Q: The target is a bacterial phosphoesterase, with this sequence: MSYRIVVVSDSHGNLHALRRIVEHEYPFDMLIHCGDGVGDLFHAGIPLEAVVVRVPGNVDMGRVTDMEQVVFHDVGDRRIMVTHGDLFRLHQGYEDILREGRKSAADFIFFGHTHKKFLLPGKPLLFNPGPVSSGVYGLVTIDGEWRFEHRRLEEGQ

The starting minibinder is: MPSFNLFFIMYAVKHENLSLEELKELLAHLEKGLEEAEANPKSTAKFRAGIREVIDAAKEKIAEKEQ

Folding the sequences together gives this model.
Amino acid sequence: MSYRIVVVSDSHGNLHALRRIVEHEYPFDMLIHCGDGVGDLFHAGIPLEAVVVRVPGNVDMGRVTDMEQVVFHDVGDRRIMVTHGDLFRLHQGYEDILREGRKSAADFIFFGHTHKKFLLPGKPLLFNPGPVSSGVYGLVTIDGEWRFEHRRLEEGQ
Amino acid sequence: MPSFNLFFIMYAVKHENLSLEELKELLAHLEKGLEEAEANPKSTAKFRAGIREVIDAAKEKIAEKEQ
């Protein structure tokens, strides 16, 4: 059976959208939150058996004092890097974030911050799910290979 | 802790400044999750015990905030 990862970022208090994403994509194995609204996760009804990986964004720093801003996690024989992105001068391009991922042998980098969905194939692959606050998120399906999708909540759903 | 979600929640309950509303909503979610796990033949005793530990911690924090 495939392994399913829900990827969210920049939820900014939109609990309705976040709850709908969790309900719609259930069942899933893992949820990644790339920052700016990590406290929203406590209102989202995430299945207790799911793996949760989160990093703080700028608006989260007053809520948590020792949360790691760059997290590496192994999924099978692949390594993911999760970060908000604000540490890496994203307005000047992706060289700094890619260098950090390569240094730690990441296969995939999940980030947010820009409020723009983004996918750049490569080693490592860059993936920004877009902002939950606008009803967008990512789904990664692993079934022999990793497939990356951007999804949008549909009105009336 | 049997899963990262339970570890994440326990850490938040003990070390983050969750509001009373957040704690109560979280407690309701945990109690529903325990009920479902108790009905699920695939759940482990370790997972169910982990849920109970987080429930106890959340109740303690709620009691502190309510006096």

All structures and binding effects here are computed predictions, not laboratory measurements.

The first mutant has G to A at position 33, where the binder's second helix grazes target L48. True or false: this would boost predicted affinity.

A: False; predicted affinity falls sharply, and no reliable binding arrangement emerges. There may be no room here for even a methyl group.

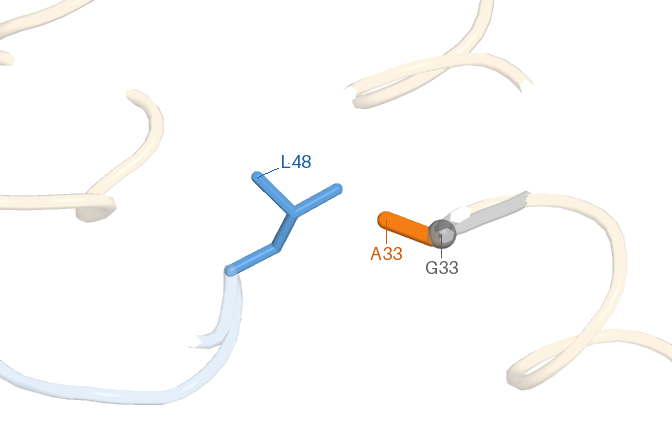
G to A at position 33 near target L48, overlaid on the earlier pose, with the old side chain gray, the new one orange and target residues blue. These views use one predicted model apiece and draw its polar contacts as dashes; a bond that most other predictions lack is treated as absent in the text.

Q: Next come E to L at position 16 and E to Y at position 22. Binder E16 brushes target F42 and R63, while E22 hydrogen-bonds to and rests against target H43. Which is predicted to bind more tightly, this mutant or the starting design?

A: The starting design, by far. The mutant's placement is uncertain. Losing two acids near a histidine and an arginine may hurt, but the effects cannot be separated.

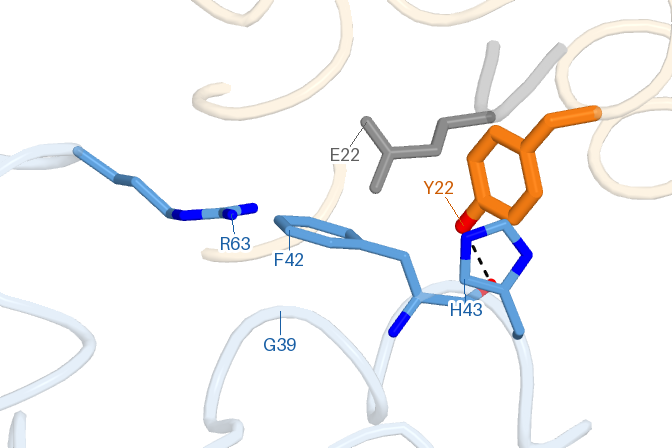
E to Y at position 22, with target F42, H43 and R63.

Q: With only E to K at position 22, replacing that partner of target H43, would the binder be expected to lose grip?

A: Yes, its predicted grip loosens, with no dependable pose. A positive charge probably suits the surroundings of target H43 and R63 less than an acid does.

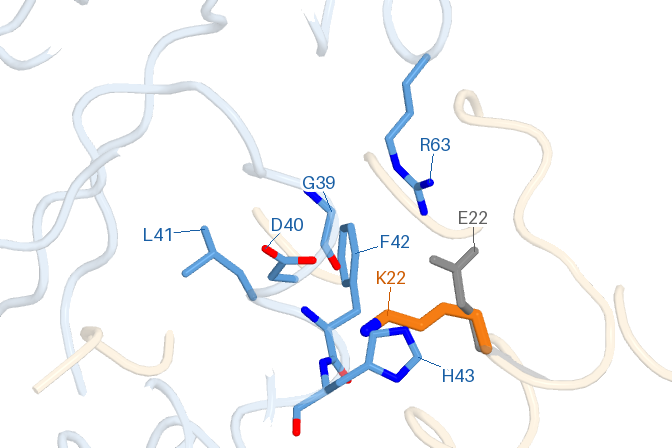
E to K at position 22, overlaid on the earlier pose, with target F42, H43 and R63.

Q: Take F to L at position 4 with F to R at position 8. Binder F4 skims target V52, and F8 lies against target L41, F42 and R54. Is this a poorer binder in the predictions?

A: Yes, poorer, and it cannot be placed with confidence. The new arginine might be repelled by target R54, though either substitution could be responsible.

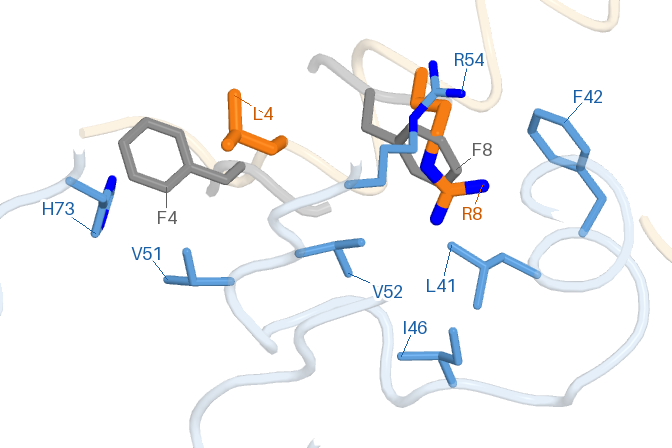
F to L at position 4 and F to R at position 8, with target F42, V52 and R54.

Q: Binder A12 sits against target F42, and E16 grazes target F42 and R63. Is A to K at position 12, with E to D at position 16, predicted to be deleterious?

A: Yes, strongly, leaving no trustworthy pose. A long, charged lysine may not fit where alanine meets the aromatic ring, although the shortened acid could contribute.

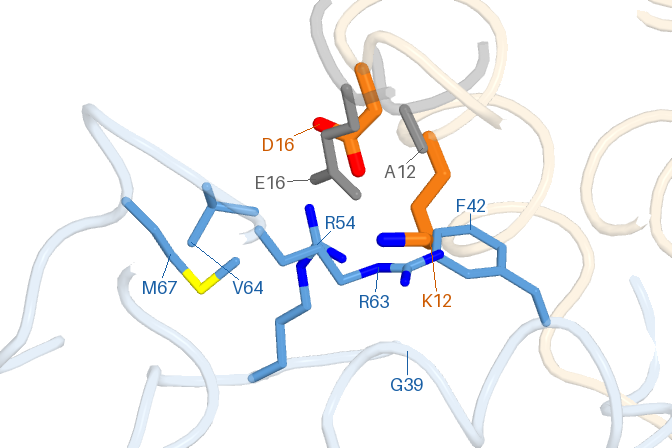
A to K at position 12 and E to D at position 16, overlaid on the earlier pose, with target F42 and R63.

Q: In the binder's third helix, I51 touches target L48. True or false: I to L at position 51 would raise computed affinity.

A: False; computed affinity goes down and the pose becomes uncertain. Both residues are hydrophobic and equal in size, so shape probably matters here.

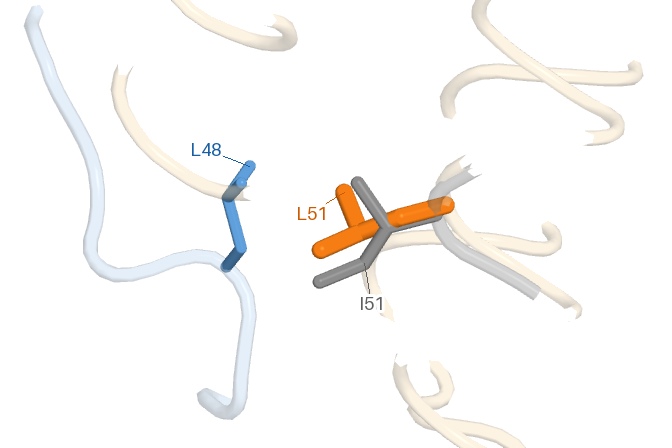
I to L at position 51, with target L48.

Q: Consider F to H at position 8, in the binder's first helix, replacing the ring against target L41, F42 and R54. Which binds more tightly in the model, the mutant or the starting design?

A: The mutant, by a wide predicted margin, making it the best design so far. H8 lies against target V52 and hydrogen-bonds to its backbone. Binder P2 gains contact with target V53, V71 and H73, while binder N5 loses its bond to target P47 and binder L18 leaves target F42. A smaller, polar ring probably lets the binder's N-terminal end settle along the target strand.

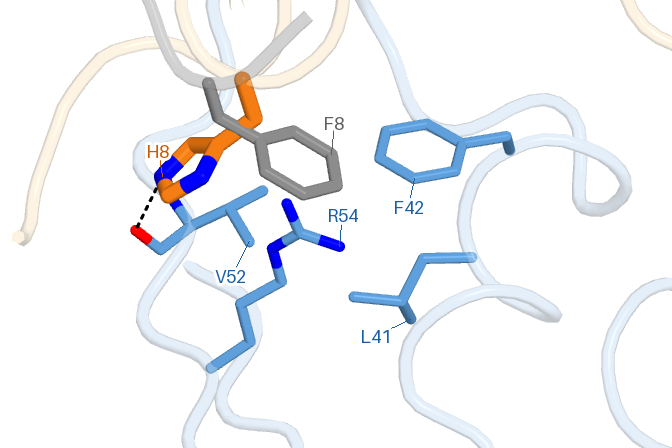
F to H at position 8, with target L41, F42, V52 and R54.

Q: In that design, binder N5 nestles among target I46, L48 and V52, hydrogen-bonding to the backbones of I46, L48 and A50. Binder Y11 hydrogen-bonds to target D66. Would N to S at position 5, with Y to R at position 11, loosen the predicted grip?

A: Yes, greatly, and no convincing pose remains. Serine may be too short to replace asparagine's side-chain contacts, but neither substitution appears alone.

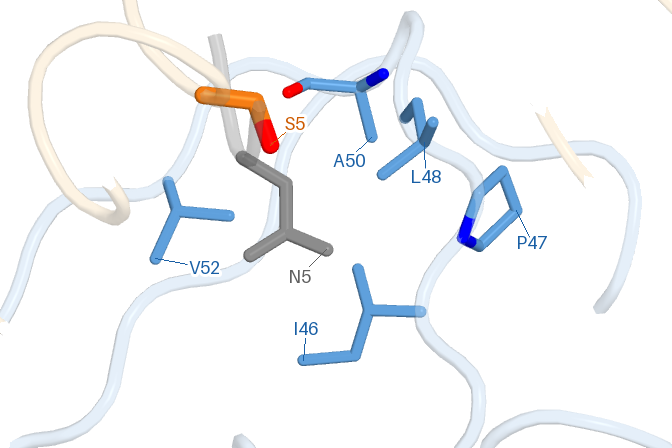
N to S at position 5, with target I46, L48, A50 and V52.

Q: Now F to T at position 4 and E to D at position 22. Binder F4 rests on target E49 and V51; E22 touches and hydrogen-bonds to target H43 and forms a salt bridge with target R63. Is this mutant predicted to be poorer than the best design so far?

A: No, it is predicted to bind better, and both substitutions carry forward. T4 keeps only the E49 contact, and D22 just grazes H43. The binder's P2 also loses target V71, N5 its backbone bond to target L48, and Y11 its bond to target D66. These losses do not explain the gain.

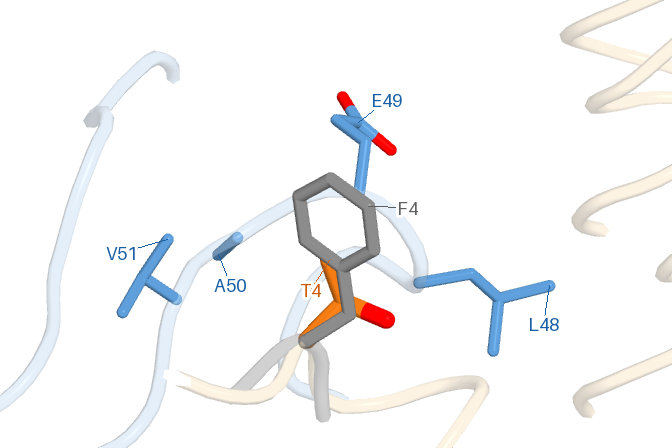
F to T at position 4, with target E49 and V51.

Q: Binder S3 pairs backbone to backbone with target V52, and L26, in the second helix, leans on target F42. Is S to N at position 3, with L to A at position 26, deleterious in the model?

A: Yes, predicted binding is much weaker, although both contacts survive. A few polar contacts appear elsewhere, but binder P2 loses target H73, and binder E25 loses its bonds to target R19 and H43. Alanine may cover F42 too thinly, though the blame could be shared.

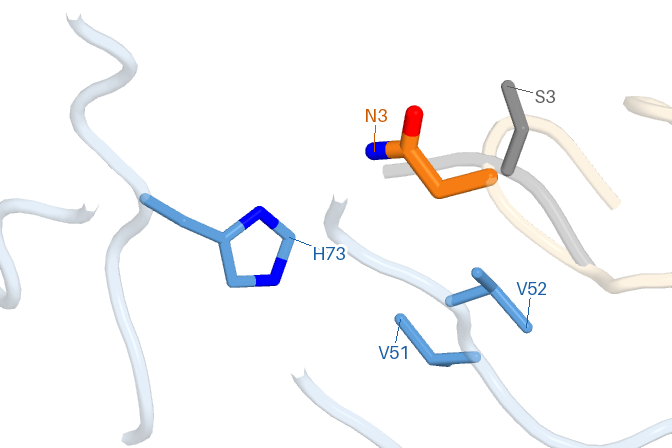
S to N at position 3, with target V51, V52 and H73.

Q: Binder L26 meets target F42, and binder F47 lies over target L48 and E49. True or false: L to I at position 26, with F to N at position 47, would boost predicted affinity.

A: False; it goes down. Neither new residue holds a steady target contact, and binder N5 regaining its backbone bond to target L48 does not compensate. Lost hydrophobic packing at two sites is the likely cause.

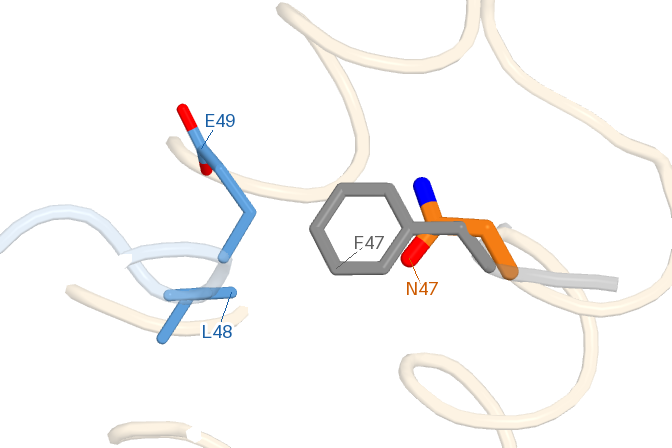
F to N at position 47, with target L48 and E49.

Q: Binder E25 forms a salt bridge with target R19 and touches and hydrogen-bonds to target H43, beside the contact of binder L26 with target F42. Given E to Q at position 25 and L to R at position 26, which is predicted to bind more tightly, the mutant or the best design so far?

A: The best design so far, by a long way; the mutant has no reliable pose. Removing the acid and putting a charge against F42 could each be costly.

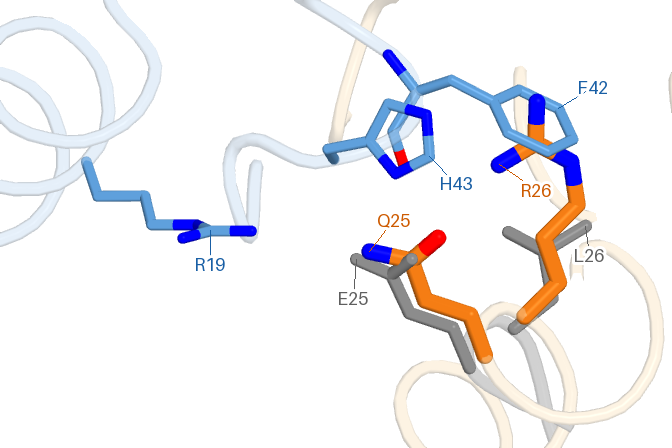
E to Q at position 25 and L to R at position 26, overlaid on the earlier pose, with target R19, F42 and H43.

Q: Binder T4, in the N-terminal loop, touches target E49. Would T to I at position 4 cost grip in the model?

A: Yes, the predicted grip loosens greatly. I4 moves onto target V51 and V52. Despite new polar contacts elsewhere, binder S3 loses its backbone pairing with V52, P2 leaves target H73, and N5 stops packing against target I46. Isoleucine seems to pull the loop out of register.

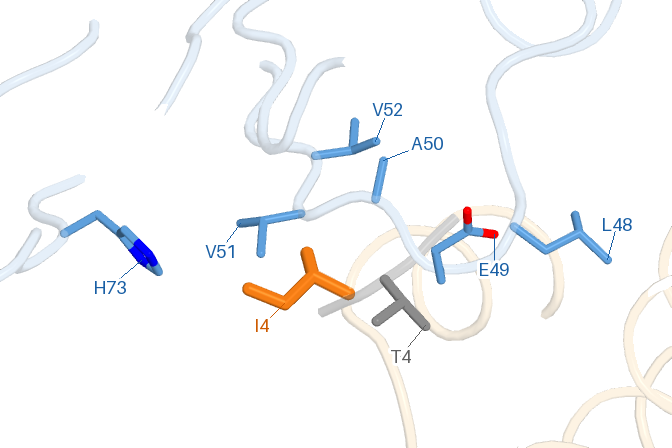
T to I at position 4, with target E49, V51 and V52.

Q: Binder P2 rests on target H73, and T4 on target E49. Does P to W at position 2, with T to L at position 4, give a poorer predicted binder?

A: Yes, much poorer. W2 finds no steady contact and L4 shifts to target V51. Binder S3 and N5 lose their backbone pairings with target V52 and A50. The resemblance to the isoleucine mutant suggests a similar slip, though tryptophan may contribute.

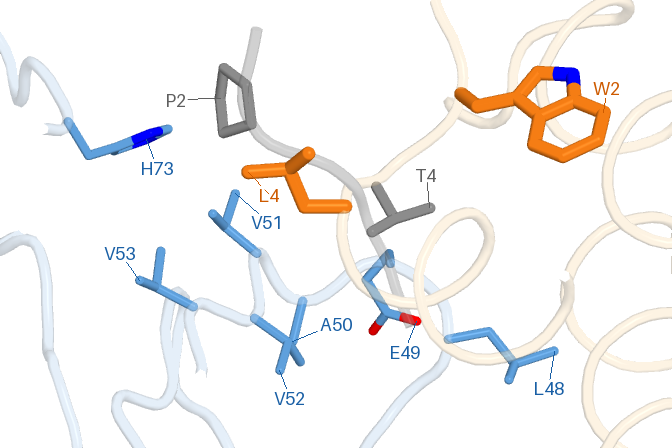
P to W at position 2 and T to L at position 4, with target E49, V51 and H73.

Q: Is L to E at position 26, on its own, predicted to be deleterious at the contact with target F42?

A: Yes, severely, with no dependable pose. Pressing a carboxylate against that ring probably costs both hydrophobic packing and the acid's hydration.

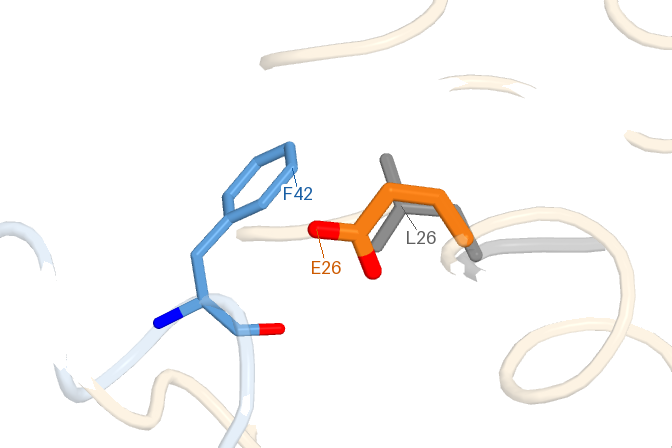
L to E at position 26, overlaid on the earlier pose, with target F42.

Q: Binder P2 touches target H73, and binder I51 touches target L48. True or false: P to K at position 2, with I to R at position 51, would improve computed affinity.

A: False; computed affinity drops steeply, and the placement is unreliable. Both substitutions put long, charged side chains at nonpolar contacts, so either could be the cause.

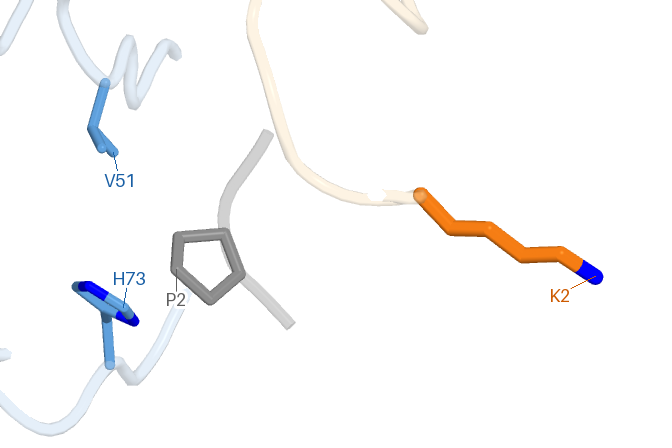
P to K at position 2, overlaid on the earlier pose, with target V51 and H73.

Q: Binder L6 lies against target L48 and pairs with its backbone, while binder L26 covers target F42. With L to I at position 6 and L to Q at position 26, does the mutant or the best design so far bind more tightly in the model?

A: The best design so far is predicted to be far tighter, and the mutant cannot be placed reliably. Glutamine may be too polar for F42, and isoleucine's branching may disturb the start of the first helix.

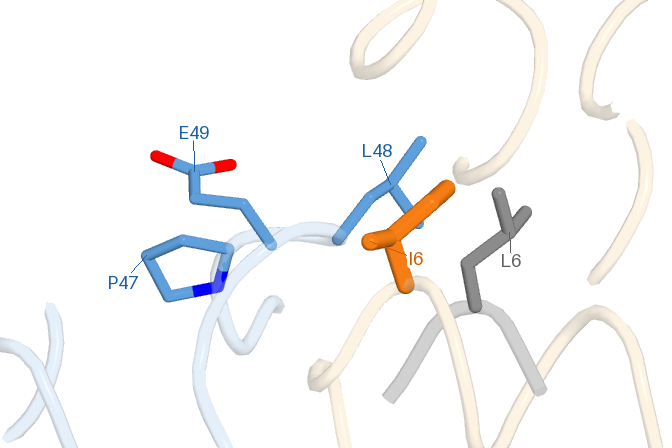
L to I at position 6, overlaid on the earlier pose, with target P47, L48 and E49.

Q: Would S to K at position 3, where the binder's backbone pairs with target V52, loosen the predicted grip?

A: No, the predicted grip stays about the same, so the serine is kept. The pairing persists, and binder Y11 regains its bond to target D66. A contact made through the backbone probably leaves some freedom in the side chain.

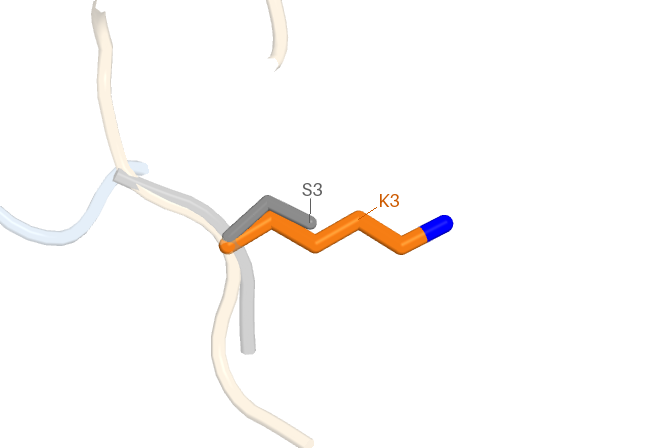
S to K at position 3, with no target residue near enough to be drawn.

Q: Binder E36, in the second helix, and K61, in the third, have no steady target contact. Does E to R at position 36, with K to R at position 61, make a poorer predicted binder?

A: No, a better one, and both substitutions are kept. R36 forms a salt bridge with target E23 and lies against target Y26, while R61 still makes no steady contact. Binder H8 loses its hydrogen bond to target V52, and binder A12 leaves target F42. The new charge pairing is the likely benefit, though it is not isolated.

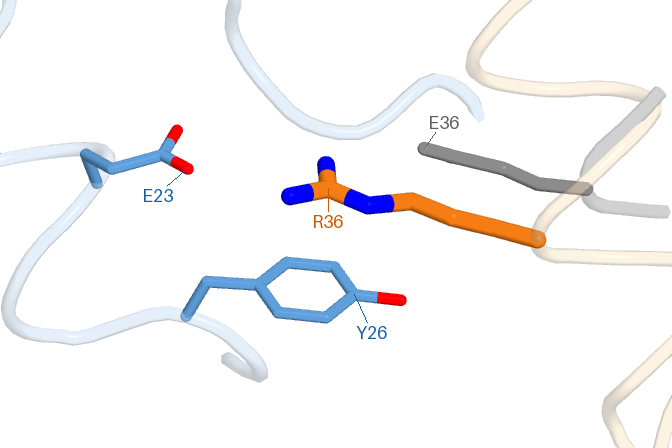
E to R at position 36, with target E23 and Y26.

Q: Which design is best overall?

A: That one, with a confidently modelled interface and much better predicted binding than the start. It carries F to T at position 4, F to H at position 8, E to D at position 22, E to R at position 36 and K to R at position 61.

Its sequence is: MPSTNLFHIMYAVKHENLSLEDLKELLAHLEKGLERAEANPKSTAKFRAGIREVIDAAKERIAEKEQ

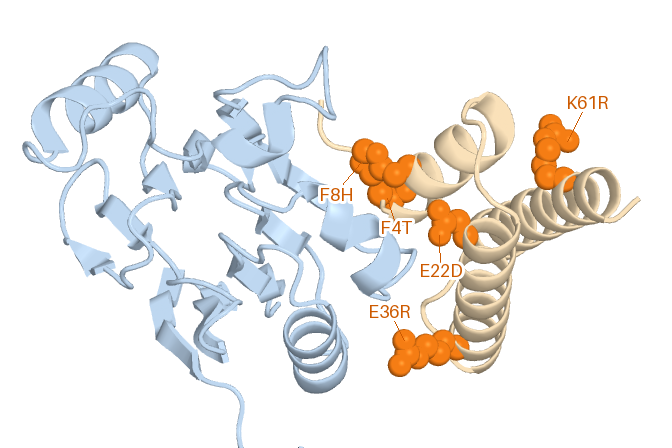
The final complex, with the target pale blue, the binder pale orange and side chains that differ from the start as orange spheres.

Q: What does this target want from a binder?

A: The predictions favor an N-terminal segment that follows the target's backbone, with binder S3, N5 and L6 pairing with target V52, A50 and L48. Around these they favor proline at position 2, threonine at 4, an asparagine at 5 reaching target I46, and histidine rather than phenylalanine at 8.

They also favor hydrophobic cover for two target residues. Binder L6, L30, F47 and I51 surround L48, with glycine nearby at 33, while binder L18 and L26 meet F42. Along the second helix, binder H29 bonds to the backbone of target I46, acids at 22 and 25 lie near target F42 and H43, and binder K32 and R36 pair with target E23.

The substitutions to avoid, on these predictions, are isoleucine at 4, lysine at 22, alanine at 33, leucine at 51 and an acid at 26. Every other replacement of binder L26 also fares worse, though always alongside a second substitution.